Mutational analysis of a minibinder directed at an antitoxin domain

The target was the antitoxin Xre/MbcA/ParS-like toxin-binding domain-containing protein from Roseobacteraceae.

Target sequence: MTEAGDVYPLPTDIATRLSELGMTGAAHTESVKFVYSLRKWTGDTDAAFEWFSELPLPSFGGRTAADLVREGRVDAVKGYIERVATGGFA

Starting minibinder sequence: SEEERKIERIEQATDTFNFHSFITSRKLRRALADDDGDEEEIRALRRLIRDLERAYNRKVQEILRSQ

Structure prediction before any mutation:
């Protein structure tokens, strides 16, 4: 698919995929906002979703961002991204 | 303890490396799979991966040598 038309991530597409992961309620709402905001760093929705749902985070004992959001730790995930996306190896 | 602080600093460096390496490697895989792939983009992405690896290795060595 060469046209970047409907491959632009839409909030609804992200919301559906997060529901399929079992996200509900406030965790779902926060996850949608967070994954959408990740696109500016990852370049596309699939990358943002994969990072959020699958990539183990060394500083959190290998838990994923999705795991942390399920536990109510959205602020920790936001702080993590702010640190890694805007900083170098400091 | 000093050793716990070193481990923490290494984890933080690994956080940063993993994030940027993940993004760059995905872009590279997509560029390589594209029949119309941009050779200049592929070269730039490969260079970026090497630069990330070197920077990460330098940072880890700095931490290990620190007192």
């Amino acid at each position: 698919m060469t046209e970047a038309g409907d491959v632009y991530p839409l909030p609804t597409d992200i919301a559906t995929r997060l529901s399929e992961l079992g996200m509900t309620g406030a965790a779902h709402t926060e996850s949608v906002k967070f994954v959408y905001s990740l696109r500016k760093w990852t370049g596309d929705t699939d990358a943002a979703f994969e990072w959020f749902s699958e990539l183990p985070l060394p500083s959190f004992g290998g838990r994923t961002a999705a795991d942390l959001v399920r536990e109510g730790r959205v602020d920790a995930v936001k702080g993590y991204i702010e640190r890694v996306a805007t900083g170098g190896f400091a | 303890s000093e050793e716990e602080r070193k481990i923490e600093r290494i984890e933080q460096a690994t956080d940063t490396f993993n994030f940027h390496s993940f993004i760059t490697s995905r872009k590279l895989r997509r560029a390589l799979a594209d029949d119309d792939g941009d050779e200049e983009e592929i070269r730039a992405l490969r260079r970026l991966i090497r630069d990330l690896e070197r920077a990460y290795n330098r940072k880890v060595q700095e931490i290990l040598r620190s007192q």

All structures and binding outcomes were computational predictions, and none was measured.

1. By the model's reckoning, E11I+D15V+F22L+K59S was a far weaker binder than the baseline, the best design so far and here the starting sequence. Binder Asp15 had hydrogen-bonded to target Ser59 and Tyr80 and formed a salt bridge with target Arg83, interactions unavailable to a valine side chain. Binder Phe22 had rested against target Ala47, Glu50, Trp51 and Leu55, and binder Lys59 against target Phe89, while binder Glu11 was peripheral. The mutant could not be placed reliably, and the loss could not be assigned to one mutation.

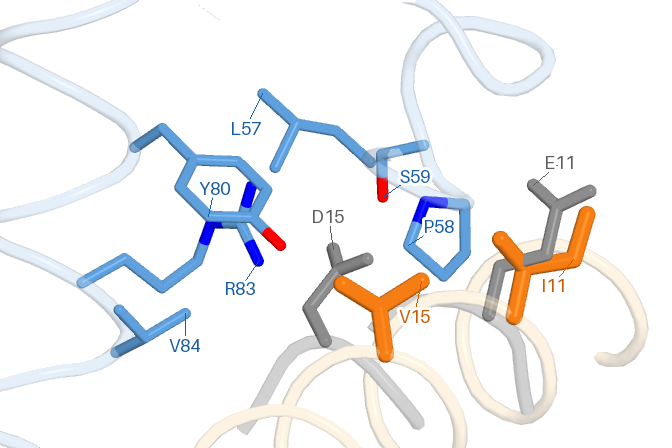
D15V and E11I laid onto the starting pose near target Pro58, Ser59, Tyr80 and Arg83, with old side chains gray, new ones orange and target residues blue. Throughout, dashed lines are the polar contacts of just the one model drawn; the discussion ignores those that don't recur across predictions.

2. In the H20Q mutant, predicted recognition of the target was about equal to that of the baseline, which was retained. His20, in the binder's first helix, had hydrogen-bonded to the backbone of target Val84, which glutamine only grazed. New packing elsewhere, including binder Asn18 against target Pro58 and binder Phe19 against target Thr42, may have compensated.

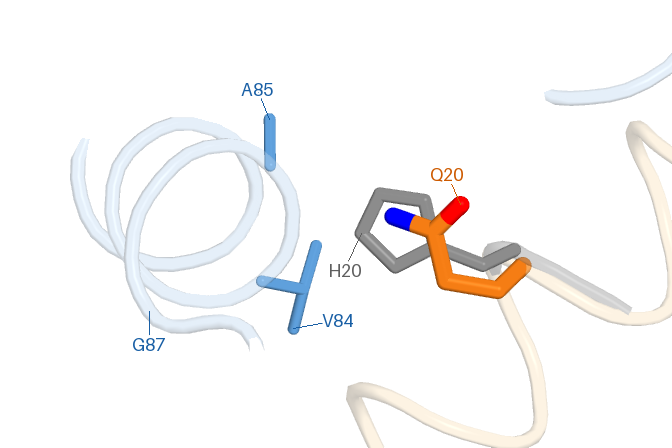
H20Q beside target Val84, Ala85 and Gly87.

3. In this binder, T16D reduced predicted binding. Binder Thr16 had lain against target Phe89, and aspartate kept that contact while adding packing against target Val84 and a salt bridge with target Arg83. The cost of partly burying a carboxylate among hydrophobic residues may have outweighed the new ion pair, especially as binder Asp15 already engaged the same arginine.

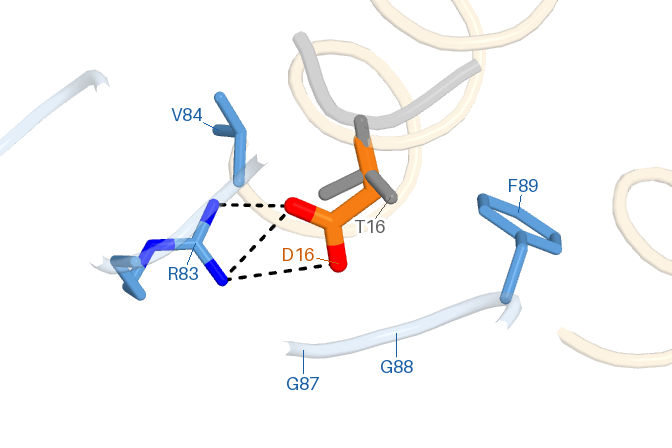
T16D with target Arg83, Val84 and Phe89.

4. The model rated E11Q+Q12M+N18G+I23Y a weaker binder than the baseline. Binder Tyr23 met target Trp41 and Thr42, as isoleucine had, and binder Gln11 settled against target Pro58 and Ser59, while binder Met12 and Gly18 offered little contact. However, binder Thr14, Phe19 and Phe22 lost their packing against target Pro58, Ile81 and Ala47, respectively. Glycine may have destabilized the first helix, or the bulkier tyrosine may have shifted it, but these effects were not separated.

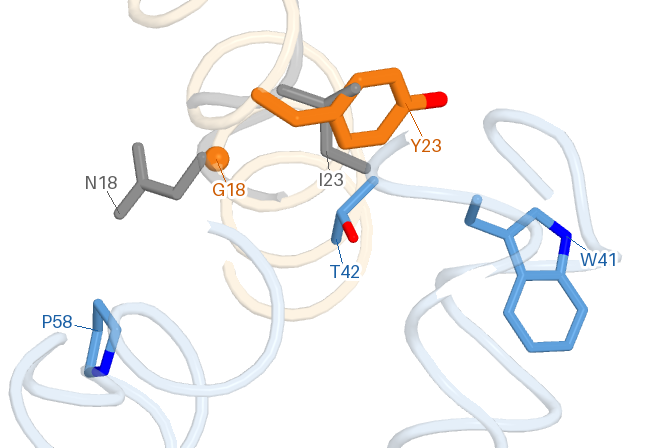
I23Y and N18G with target Trp41, Thr42 and Pro58.

5. In the F22H mutant, modelled recognition was far poorer than in the baseline. The ring of binder Phe22 had covered target Ala47, Glu50, Trp51 and Leu55, and with histidine no dependable complex emerged. Histidine is also aromatic but is smaller and more polar, which suggested that this patch depended on a substantial hydrophobic surface.

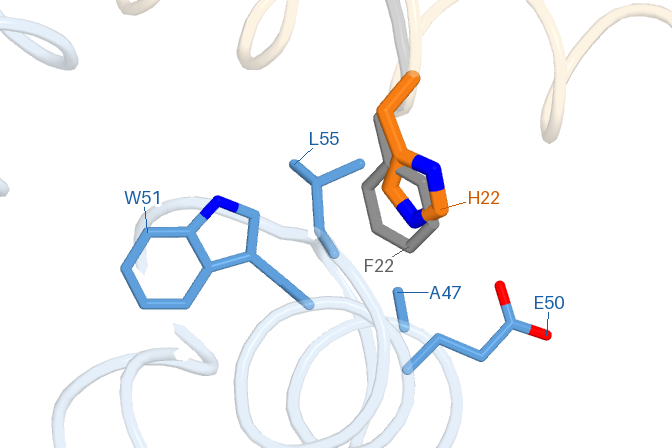
F22H among target Ala47, Glu50, Trp51 and Leu55.

6. The L52K mutation lowered computed binding. Leu52, in the binder's second helix, had only brushed target Phe89, and lysine made no lasting target contact. Binder Arg29 gained a salt bridge with target Glu50, but binder Asp15 lost hydrogen bonds to target Tyr80 and the backbone of target Ser59. The charged side chain may have acted indirectly, by disturbing the packing between the binder's helices.

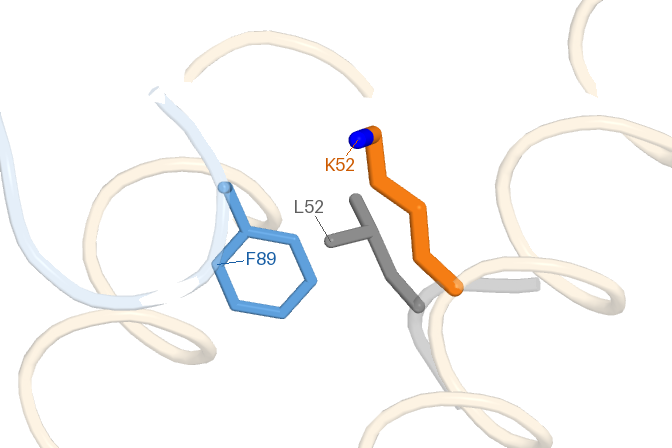
L52K near target Phe89.

7. Q12L+T16S+R26A+A55F was predicted to be a much weaker binder than the baseline. Binder Arg26 had formed salt bridges with target Asp44 and Glu50, which alanine cannot do, while binder Thr16 and Ala55 had both contacted target Phe89. Lost charge pairing and crowding by the added phenylalanine were each plausible causes, although the mutant's placement was too uncertain to distinguish them.

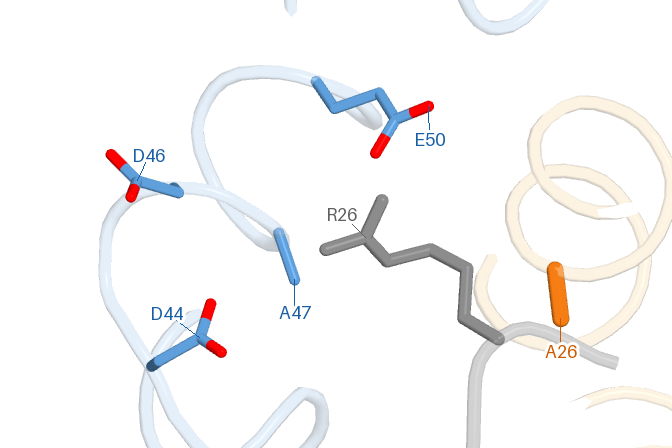
R26A facing target Asp44, Asp46, Ala47 and Glu50.

8. In the Q12R mutant, predicted recognition improved over the baseline. Binder Gln12 had made only glancing contact with target Ser59 and Arg83, whereas arginine packed against the latter, and binder Phe19 lost contact with target Ile81. Despite their like charges, arginines can associate through their aliphatic segments or stacked guanidinium groups, and such packing may have extended the interface. This mutant became the baseline.

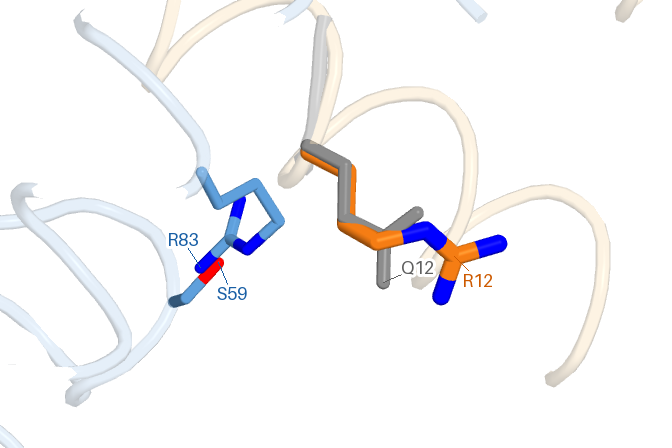
Q12R beside target Ser59 and Arg83.

9. By the model's estimate, R12D+D15I+F22V+I23H bound far more weakly than the new baseline. The mutations removed binder Arg12 and Asp15, both partners of target Arg83, shrank the side chain facing target Trp51, and introduced a more polar one beside target Trp41. No reliable binding mode was found, probably because polar and hydrophobic contacts were disrupted together.

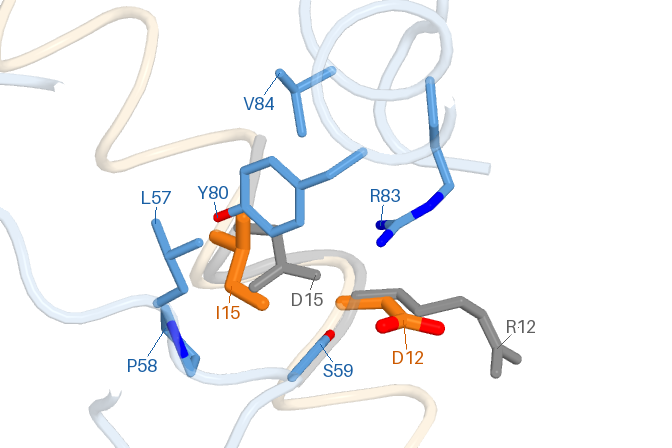
D15I and R12D laid onto the baseline pose near target Pro58, Ser59, Tyr80 and Arg83.

10. With E11D, computed recognition roughly matched that of the baseline, and the mutation was not adopted. Binder Glu11 had reached target Pro58 and Ser59, while the shorter aspartate kept only the proline contact. Binder Lys59 also lost a hydrogen bond to the backbone of target Phe89, so neither lost interaction appeared essential.

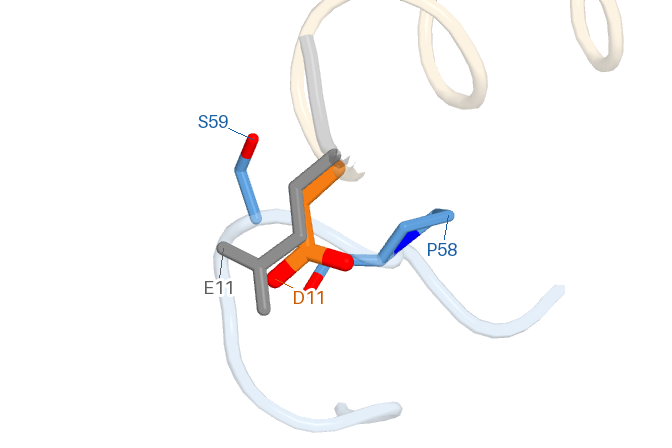
E11D next to target Pro58 and Ser59.

11. The combination R12Y+F19L+I23K+K59Y sharply reduced predicted binding. Binder Phe19 had occupied a hydrophobic site formed by target Trp41, Trp51, Val84 and Ala85, with binder Ile23 alongside. Leucine may have underfilled this site while lysine brought a charge to its rim. The mutant had no trustworthy pose, however, and replacing binder Arg12 and Lys59, partners of target Arg83 and Phe89, could also have contributed.

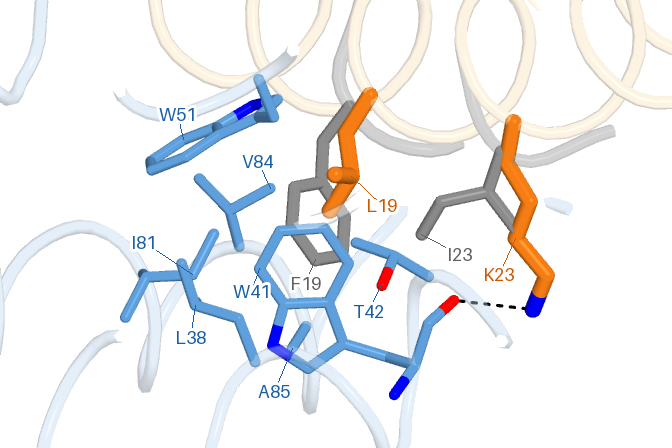
F19L and I23K among target Trp41, Thr42, Trp51, Ile81, Val84 and Ala85.

12. H20Q, now in the presence of binder Arg12, gave a weaker predicted binder than the baseline. The hydrogen bond to the backbone of target Val84 again disappeared, and binder Asn18 again gained contacts. This time binder Glu11 and Ile23 also lost their packing against target Pro58 and Trp41, respectively, which might explain why a previously tolerated mutation became costly.

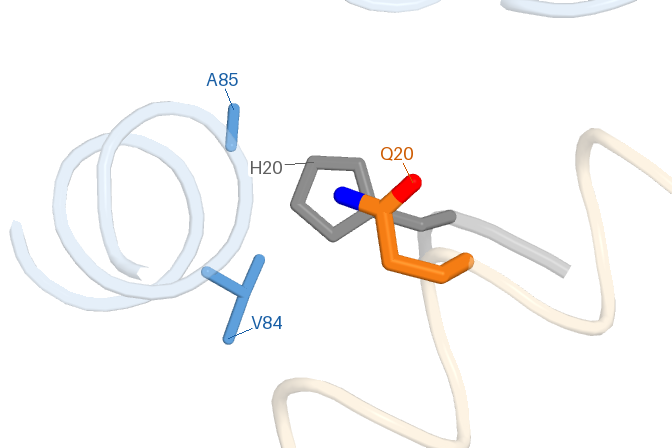
H20Q with target Val84 and Ala85.

13. In the R65A mutant, expected recognition was essentially that of the baseline, which stayed in place. Neither arginine nor alanine at this position near the end of the binder's second helix made persistent contact with the target, consistent with a site outside the interface.

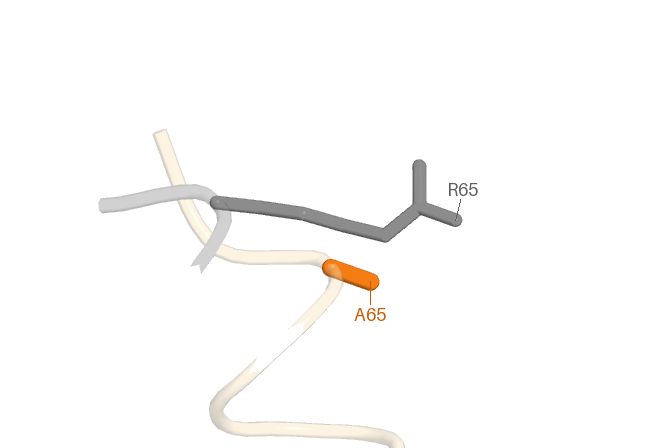
R65A, with no target residue close enough to be drawn.

14. In this binder, E11D+H20Q+R26K+Q61R boosted predicted binding, and all four mutations entered the baseline. Binder Gln20 now hydrogen-bonded to the backbones of target Val84 and Ala85 and lay against target Gly87. Binder Lys26 kept the salt bridge with target Glu50 but not that with target Asp44, binder Asp11 touched target Pro58, and binder Arg61 stayed off the interface. Binder Thr16, Phe19 and Arg30 gained packing against target Gly87, Ile81 and Gly43, respectively. Since neither E11D nor H20Q had helped alone, the combination may have seated the helix so that the glutamine amide could reach the target backbone, but no single mutation could be credited.

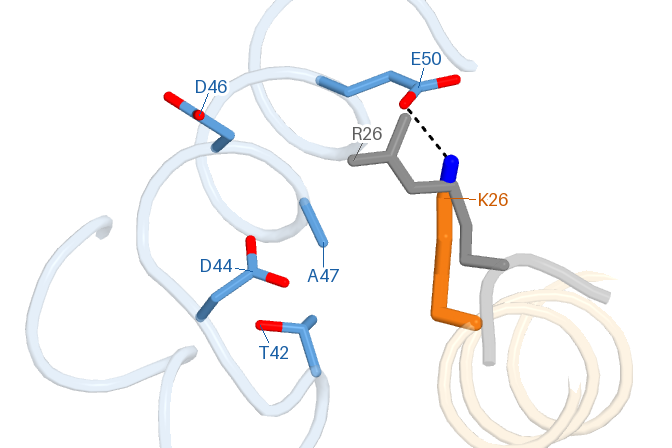
R26K near target Thr42, Asp44, Asp46, Ala47 and Glu50.

15. The model judged I23V about as good a binder as the baseline, and isoleucine was kept. Binder Val23 retained contact with target Trp41 but no longer reached target Thr42. A smaller branched hydrophobic residue thus appeared sufficient here.

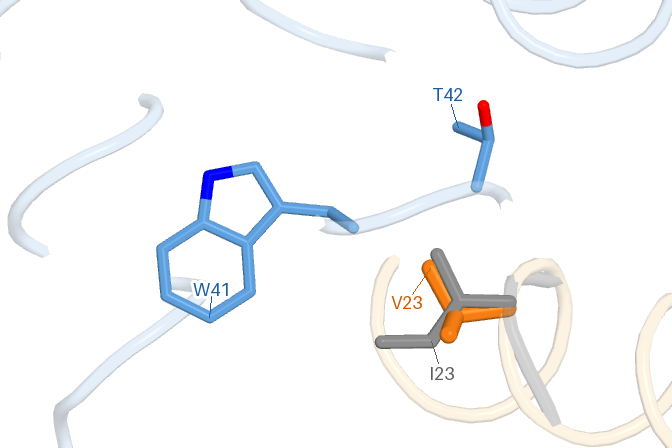
I23V against target Trp41 and Thr42.

16. For D11M+R12G+A13M+F22L, predicted recognition was far poorer than for the baseline. Glycine removed the binder side chain that had rested on target Arg83 and may have loosened the helix, while leucine replaced the ring facing target Trp51 and Leu55. The complex could not be modelled with confidence. Both mutants containing F22L fared very badly, although that mutation was never examined alone.

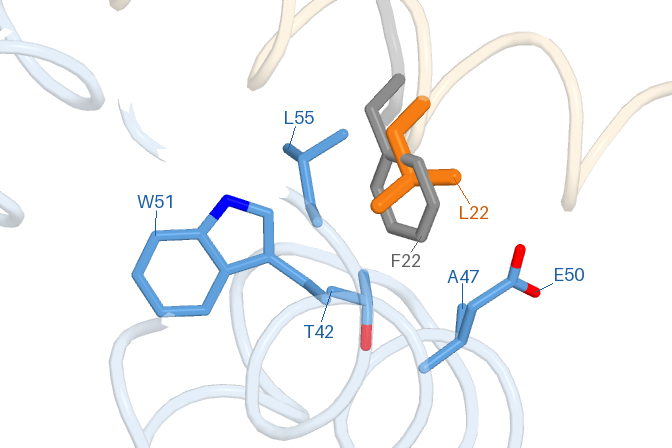
F22L with target Ala47, Glu50, Trp51 and Leu55.

17. The single mutation I23D greatly reduced modelled binding. Binder Ile23 had sat against target Trp41 and Thr42, and the mutant yielded no convincing bound arrangement. Given the tolerance of valine, charge was a likelier cause than size: a carboxylate here would have to shed water beside the tryptophan and might also be repelled by nearby acidic target residues.

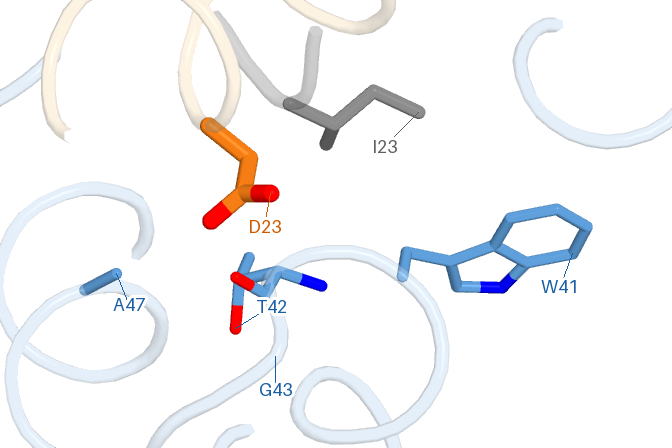
I23D beside target Trp41, Thr42, Gly43 and Ala47.

18. By the model's reckoning, E62R bound about as well as the baseline, and it was not carried forward. Neither side chain at this site in the binder's second helix engaged the target consistently, which probably explained why even a charge reversal mattered little.

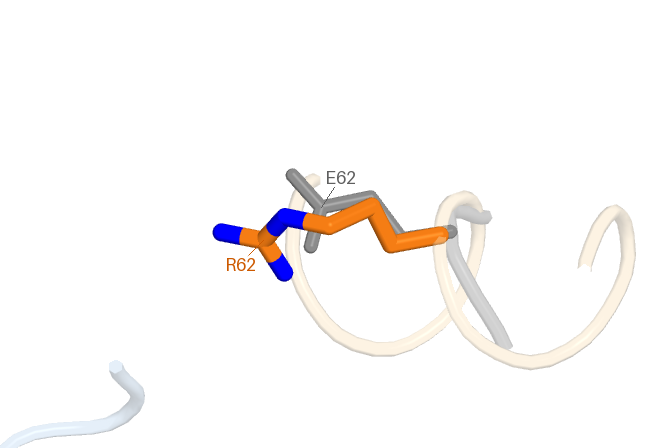
E62R, with no target residue near enough to appear.

The best design overall was mutant 14, which differed from the start by E11D+Q12R+H20Q+R26K+Q61R and was predicted to bind far better, with a confidently modelled interface.

Final sequence: SEEERKIERIDRATDTFNFQSFITSKKLRRALADDDGDEEEIRALRRLIRDLERAYNRKVREILRSQ

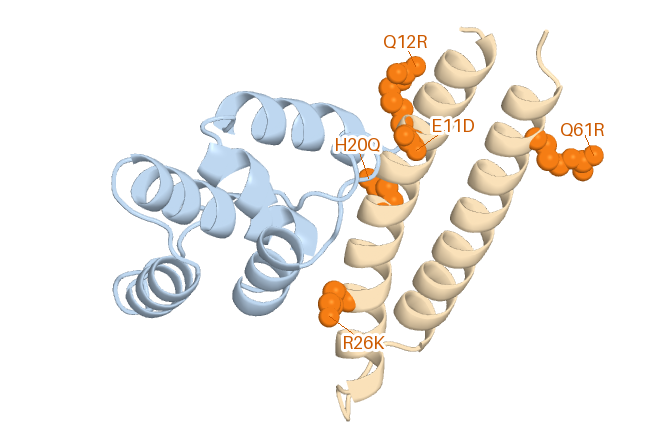
The whole final complex, with the target pale blue, the binder pale orange and side chains that differ from the start shown as orange spheres.

The predictions favored a binder whose first helix presented a hydrophobic centre flanked by polar contacts. At the centre, binder Phe19 lay among target Trp41, Trp51, Ile81, Val84 and Ala85, and binder Phe22 covered target Ala47, Glu50, Trp51 and Leu55. Binder position 23 suited isoleucine or valine against target Trp41.

On one flank, the favored arrangement had binder Asp15 bonded to target Ser59, Tyr80 and Arg83, with binder Arg12 packed against that same arginine. On the other, the basic binder residues Lys26 and Arg30 paired with target Glu50 and Asp44. Binder position 20 suited a hydrogen-bond donor to the target backbone at Val84, although glutamine served only in combination with other mutations. Binder Thr16, Phe17, Ala55, Tyr56 and Lys59 surrounded target Phe89. The case for binder Asp15, Phe19 and the basic flank rested on contacts and combined mutations, since none was mutated alone.

The predictions disfavored histidine at binder position 22, aspartate at 16 or 23, and lysine at 52, as well as the combinations that put glycine into the first helix. A new salt bridge did not by itself signal better predicted binding, and mutations at binder positions 62 and 65, away from the interface, made little difference.